The target is a periplasmic protein from Campylobacter jejuni.

Target sequence: MQIISEDFNLSYSLKGGLVRSVAEGSYDGKKYSASVRIDATNLYDVENEKTGGLDTIKKELVFKISCPDNTTAGQVLSFIREKFKSNQVLNLDGSIPDNNNVVKVLTPVNYFLGVEIKKSKN

Starting binder: SQRVMSRKRYERMVREEKLVQVGRERRGNLNLLHYLVDPKDPSRRVLAVEDLEFNFFIVVEKR

Predicted complex (target, then binder):
Amino acid sequence: MQIISEDFNLSYSLKGGLVRSVAEGSYDGKKYSASVRIDATNLYDVENEKTGGLDTIKKELVFKISCPDNTTAGQVLSFIREKFKSNQVLNLDGSIPDNNNVVKVLTPVNYFLGVEIKKSKN
Amino acid sequence: SQRVMSRKRYERMVREEKLVQVGRERRGNLNLLHYLVDPKDPSRRVLAVEDLEFNFFIVVEKR
């Protein structure tokens, strides 16, 4: 039986971080799409085996959000900056971290483009 | 579903749920992936991500 890690998603909760956009480009003949990167702390509550209480463990991870173009990357960046500026938790679905502790964000890009607030006629 | 647990609770889960490890993969210096199956439910696949720095497990399953 073959089981691959790509079939699994993890849930991540981010409480702030350093966020930047990366423009599309090329290097050494290889093309790279636009993206947004988040250097963030993820929190886990783990049972303390001696006391029975919950310890909070902090893990530093890098999150990569692939974007179709530079404009989308800018919009995604703005959304995340507003979340962090407002002290809101950013909940993401992502891959298992790779060998460099980079998580591929699997949350659909539309989430980061903003949900239109339903306009009501006052 | 995703569960975070200590090593002791992970070992208990594996024993009580009768899960069988079918593979293992080191992912960098910080993670060891354990691939588990449930012999009673072939559609159930379980991945346990062992954090090698802080000695805890993130367990996720898929059907």

All structures and binding effects here are computed estimates, which only experiments could confirm.

## Step 1: Y35F

Q: Binder Y35, on strand 3, rests against target I3 and S5. Does Y35F weaken the interaction?

A: No, the predicted interaction is essentially unaffected, and the starting binder remains the parent, the design to beat. F35 keeps those contacts and adds target I4, suggesting that the hydroxyl is dispensable.

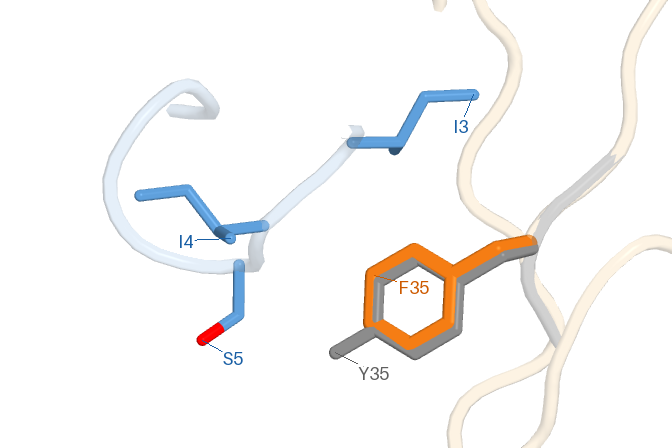
Y35F beside target I3, I4 and S5, with the old side chain gray, the new one orange and target residues blue. Here and below, any dashes link polar atoms that lie close in one sampled model; the discussion ignores those that don't recur across predictions.

## Step 2: Q2W and L33F

Q: Binder Q2, on strand 1, hydrogen-bonds to the backbone of target S11; binder L33, on strand 3, touches target I96. If built, would the Q2W/L33F variant beat the parent?

A: Probably not; it is predicted to fall short, so the parent stays. W2 trades the hydrogen bond for contact with target L10, while F33 adds target S5. The lost bond or the added bulk could be responsible.

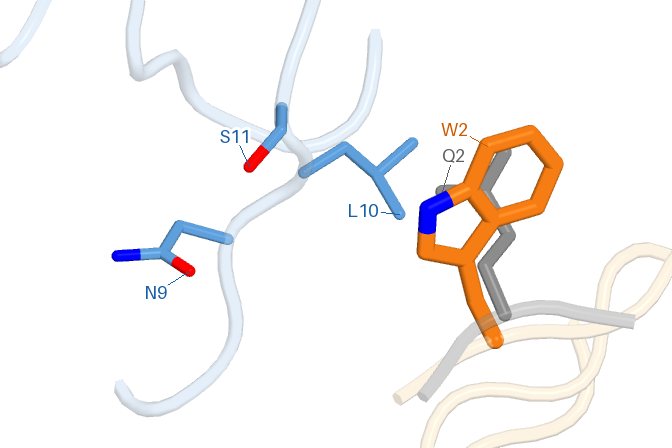
Q2W beside target N9, L10 and S11.

## Step 3: Q2L and R7H

Q: Binder Q2 hydrogen-bonds to target S11, while binder R7, in the helix, grazes target E49. Will Q2L with R7H let the binder engage more strongly?

A: No, less strongly in the prediction, and both are dropped. The H7 backbone hydrogen-bonds to target E49, but L2 only brushes target L10 and S11. Losing glutamine's hydrogen bond is a plausible cause, though neither edit is isolated.

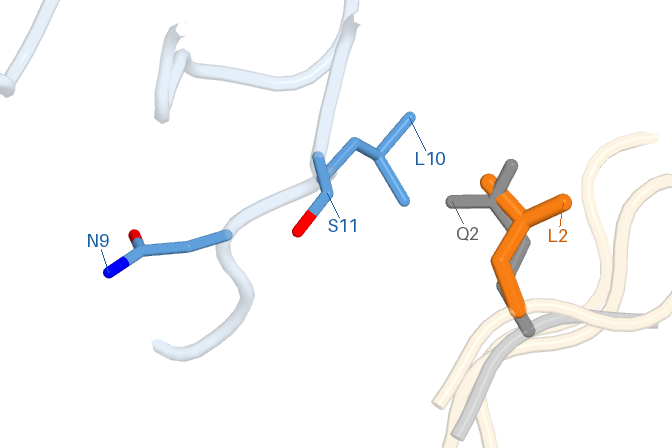
Q2L beside target N9, L10 and S11.

## Step 4: V46L

Q: Binder V46, on strand 4, scarcely reaches target F8. Does V46L weaken the interaction?

A: No, computed binding hardly changes, and the parent stays. L46 is just as marginal against target F8, so the extra carbon probably finds little to bury.

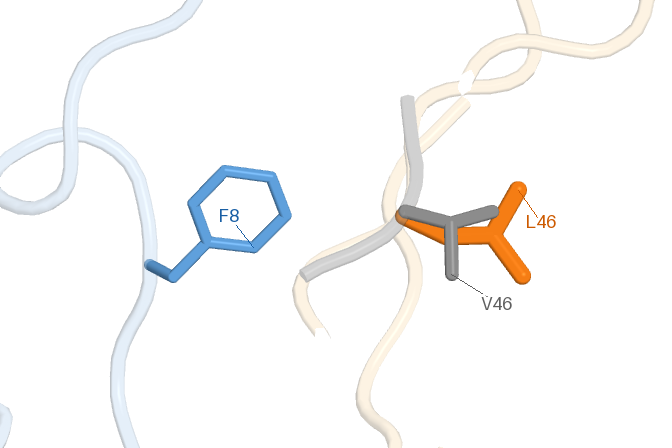
V46L beside target F8.

## Step 5: Q2F and D51Y

Q: Binder Q2 hydrogen-bonds to target S11, and binder D51, on strand 4, forms a salt bridge with target K59. Would a Q2F/D51Y variant outdo the parent?

A: Probably not; they are predicted to be even, so neither edit is kept. F2 lies against target L10 and S11, and Y51 against target K59. This packing, with a new hydrogen bond from binder N31 to target N101, may offset the lost polar bonds.

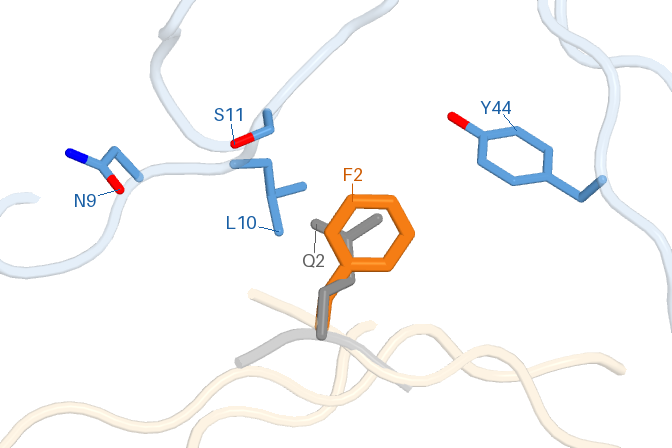
Q2F beside target N9, L10, S11 and Y44.

## Step 6: I58L

Q: Binder I58, on strand 5, sits against target Y44. Will I58L let the binder engage more strongly?

A: Yes, more strongly as modelled, and this becomes the parent. L58 still touches target Y44, while binder N31 gains a hydrogen bond to target N101. Leucine branches farther from the backbone and may fit more comfortably, though its own contacts do not explain the gain.

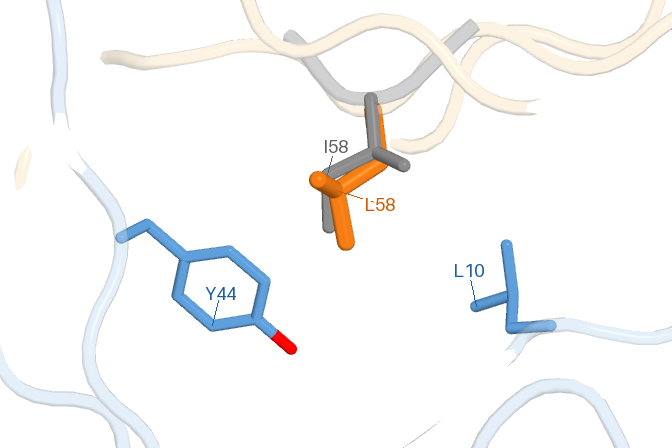
I58L beside target L10 and Y44.

## Step 7: L30Q

Q: Binder L30, on strand 3, only skims target K59 and N101. Does L30Q weaken the interaction?

A: No, the predicted interaction tightens, and L30Q joins the parent. Q30 hydrogen-bonds to target N101. An amide can both donate and accept hydrogen bonds, which probably suits this polar patch better than a hydrocarbon does.

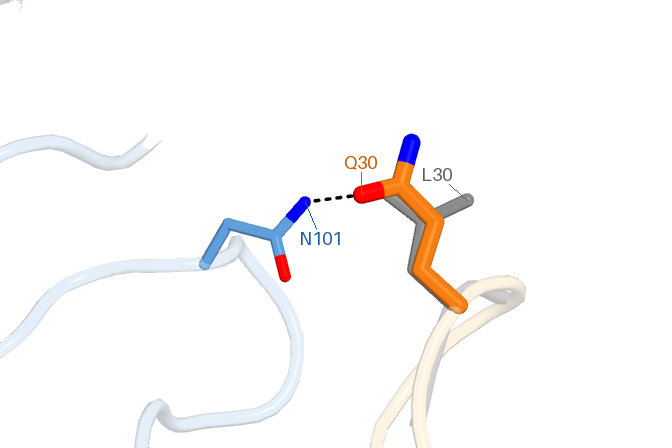
L30Q beside target N101.

## Step 8: Y10F and F56W

Q: Binder Y10, in the helix, has no lasting target contact; binder F56, on strand 5, lies against target Y44, V46 and I57. Assuming the Y10F/F56W variant were built, would it beat the parent?

A: Most likely, yes; predicted binding improves, and both edits carry forward. F10 still lacks steady contact, while W56 keeps its partners and adds target K59. Nearby, binder L58 shifts from target Y44 to L10. The larger ring plausibly covers this mostly nonpolar surface better, but neither edit can be credited alone.

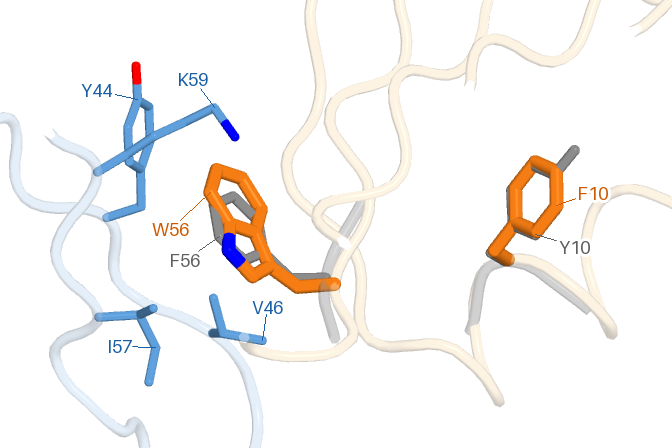
F56W and Y10F, shown with target Y44, V46, I57 and K59.

## Step 9: L33F

Q: Binder L33 rests on target I96. Will L33F by itself let the binder engage more strongly?

A: No, far less strongly in the prediction, so leucine stays. F33 still meets target I96, but binder R27 loses its hydrogen bond to target S5, and binder Y35 loses its packing there. The rigid ring may crowd its neighbours, which would also fit step 2.

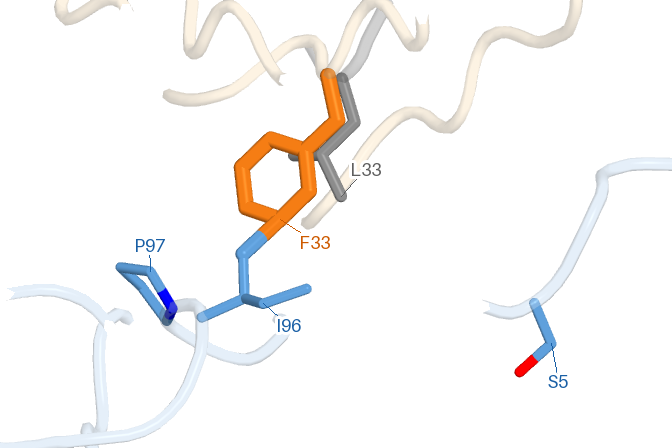
L33F beside target S5, I96 and P97.

## Step 10: P42A

Q: Binder P42, in a loop, grazes target M1. Does P42A weaken the interaction?

A: No, the modelled interaction is essentially unaffected, and the parent stays. A42 makes the same glancing contact, suggesting that binding does not depend on proline's rigidity here.

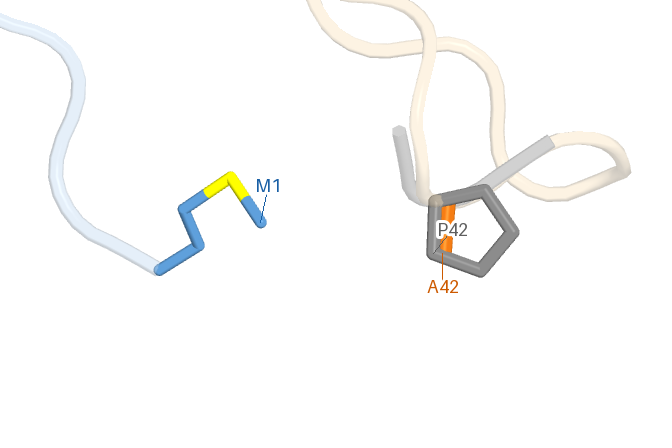
P42A beside target M1.

## Step 11: P42V

Q: Binder P42 has only that faint contact with target M1. If built, would the P42V variant beat the parent?

A: Probably not; they come out even in the prediction, so proline stays. V42 makes no persistent target contact. With alanine also neutral, this position appears peripheral.

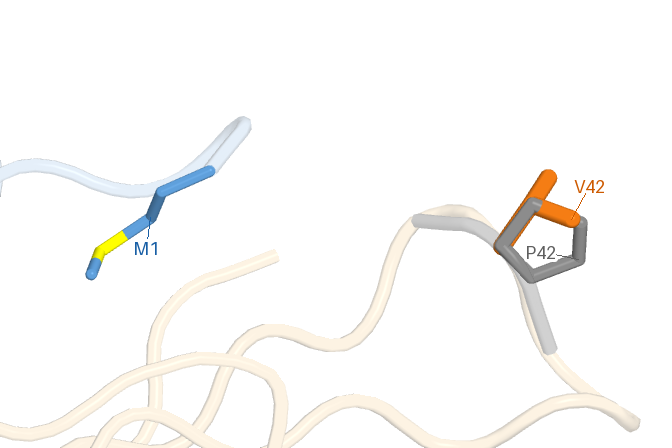
P42V beside target M1.

## Step 12: L47H and E61R

Q: Binder L47, on strand 4, nestles among target S5, F8 and I96; binder E61, on strand 5, brushes target F8. Will L47H with E61R let the binder engage more strongly?

A: No, far less strongly as computed, and both are dropped. H47 touches target E6 and F8, R61 has no stable contact, and binder R27 loses its hold on target S5, P97 and D98. A polar ring probably suits this hydrophobic spot poorly, though the charge reversal may contribute.

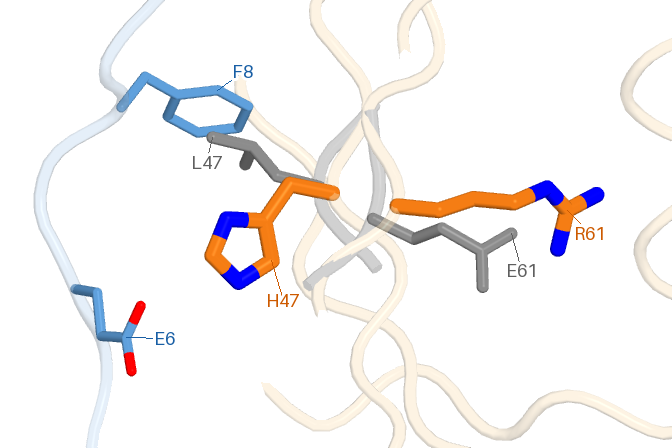
L47H and E61R with target E6 and F8, the old binder laid onto the new pose.

## Step 13: F54N and K62A

Q: Binder F54, in a loop, touches target I57. Binder K62, on strand 5, lies along target D7 and F8 and hydrogen-bonds to the D7 backbone. Does F54N with K62A weaken the interaction?

A: Yes, it greatly weakens the predicted interaction, and the parent stays. The variant cannot be placed reliably on the target, so its contacts are unknown. Losing the aromatic ring, the long lysine or both could explain this.

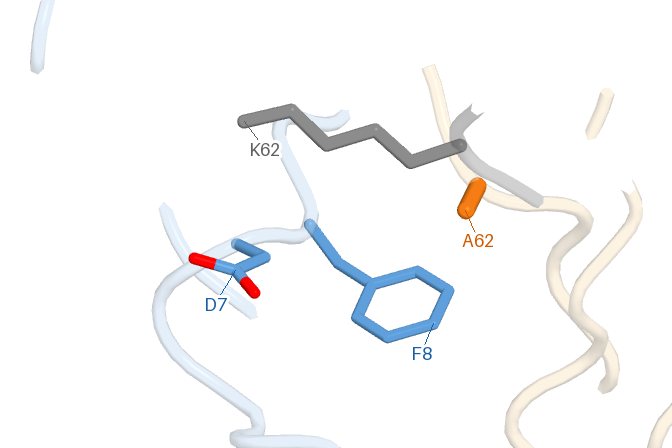
K62A beside target D7 and F8.

## Step 14: S6L

Q: Binder S6, in the loop before the helix, touches and hydrogen-bonds to target E49. Would an S6L variant beat the parent?

A: Probably not; it is predicted to fall far short, so serine stays. No dependable bound arrangement emerges. Leucine's side chain cannot donate a hydrogen bond and would likely press nonpolar bulk against the target's carboxylate.

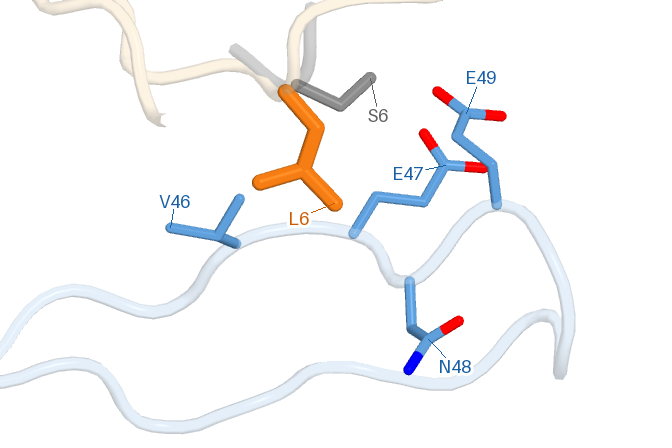
S6L laid onto the parent's pose, beside target V46, E47, N48 and E49.

## Step 15: V4E and L47F

Q: Binder V4, on strand 1, touches target V46, while binder L47 meets target S5, F8 and I96. Will V4E with L47F let the binder engage more strongly?

A: No, it is expected to engage far less strongly, and both are dropped. The modelled complex is too uncertain to assign contacts. A charge against target V46, an oversized ring at binder position 47 or both may be responsible.

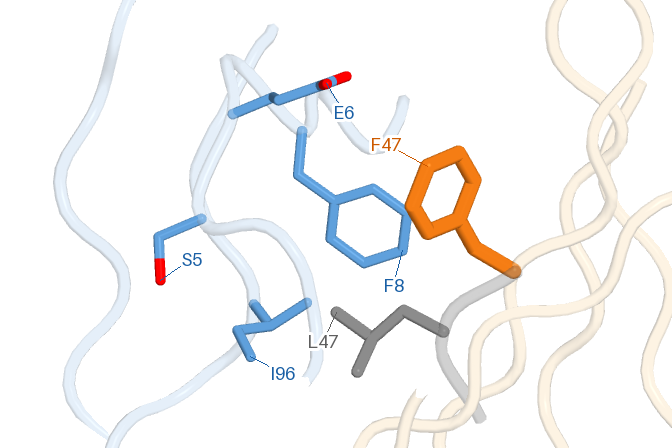
L47F beside target S5, E6, F8 and I96.

## Step 16: R27N

Q: Binder R27, on strand 2, hydrogen-bonds to target S5 and the backbone of target P97, and rests on target D98. Does R27N weaken the interaction?

A: Yes, it weakens the computed interaction, so arginine stays. N27 retains target P97 and D98 but loses S5, although binder Y35 gains a hydrogen bond to the S5 backbone. Asparagine is probably too short to bridge both target segments.

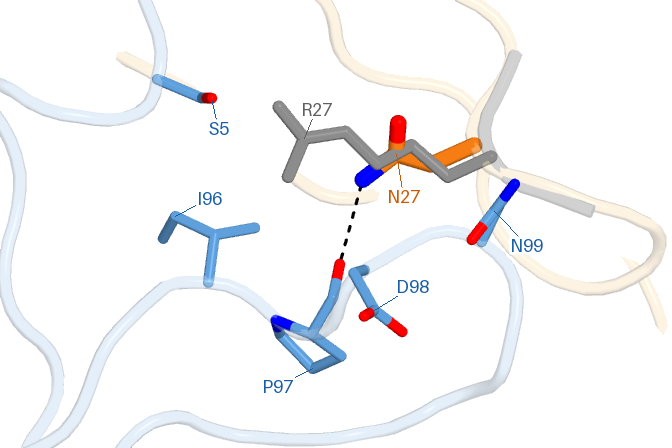
R27N beside target S5, I96, P97, D98 and N99.

## The resulting design

The best design carries Y10F, L30Q, F56W and I58L, and is predicted to bind far better than the starting binder.

Final binder: SQRVMSRKRFERMVREEKLVQVGRERRGNQNLLHYLVDPKDPSRRVLAVEDLEFNWFLVVEKR

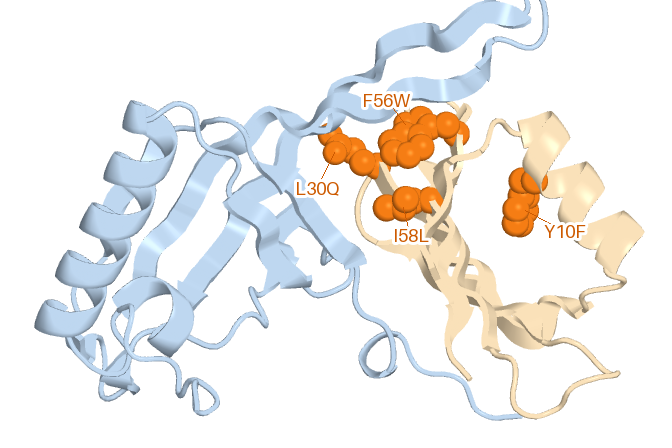
The final complex, with the target pale blue, the binder pale orange and side chains changed from the start as orange spheres.

## What this target wants

The predictions favor a sheet presenting closely fitted nonpolar side chains: leucine at binder positions 33 and 47 against target I96, and at 58 near target L10. They also favor a large aromatic at binder position 56, over target Y44, V46 and I57, although tryptophan is tested only alongside Y10F.

Around this core, they favor polar side chains with suitable reach: binder S6 for target E49, binder R27 for target S5 and P97, and binder Q30 for target N101. Binder Q2, V4, F54 and K62 seem worth keeping, on evidence from paired edits only. Binder positions 35, 42 and 46 tolerate the modest changes tried.

The predictions argue against phenylalanine at binder position 33, nonpolar bulk at 6, a shorter side chain at 27 and, less certainly, rings at 47.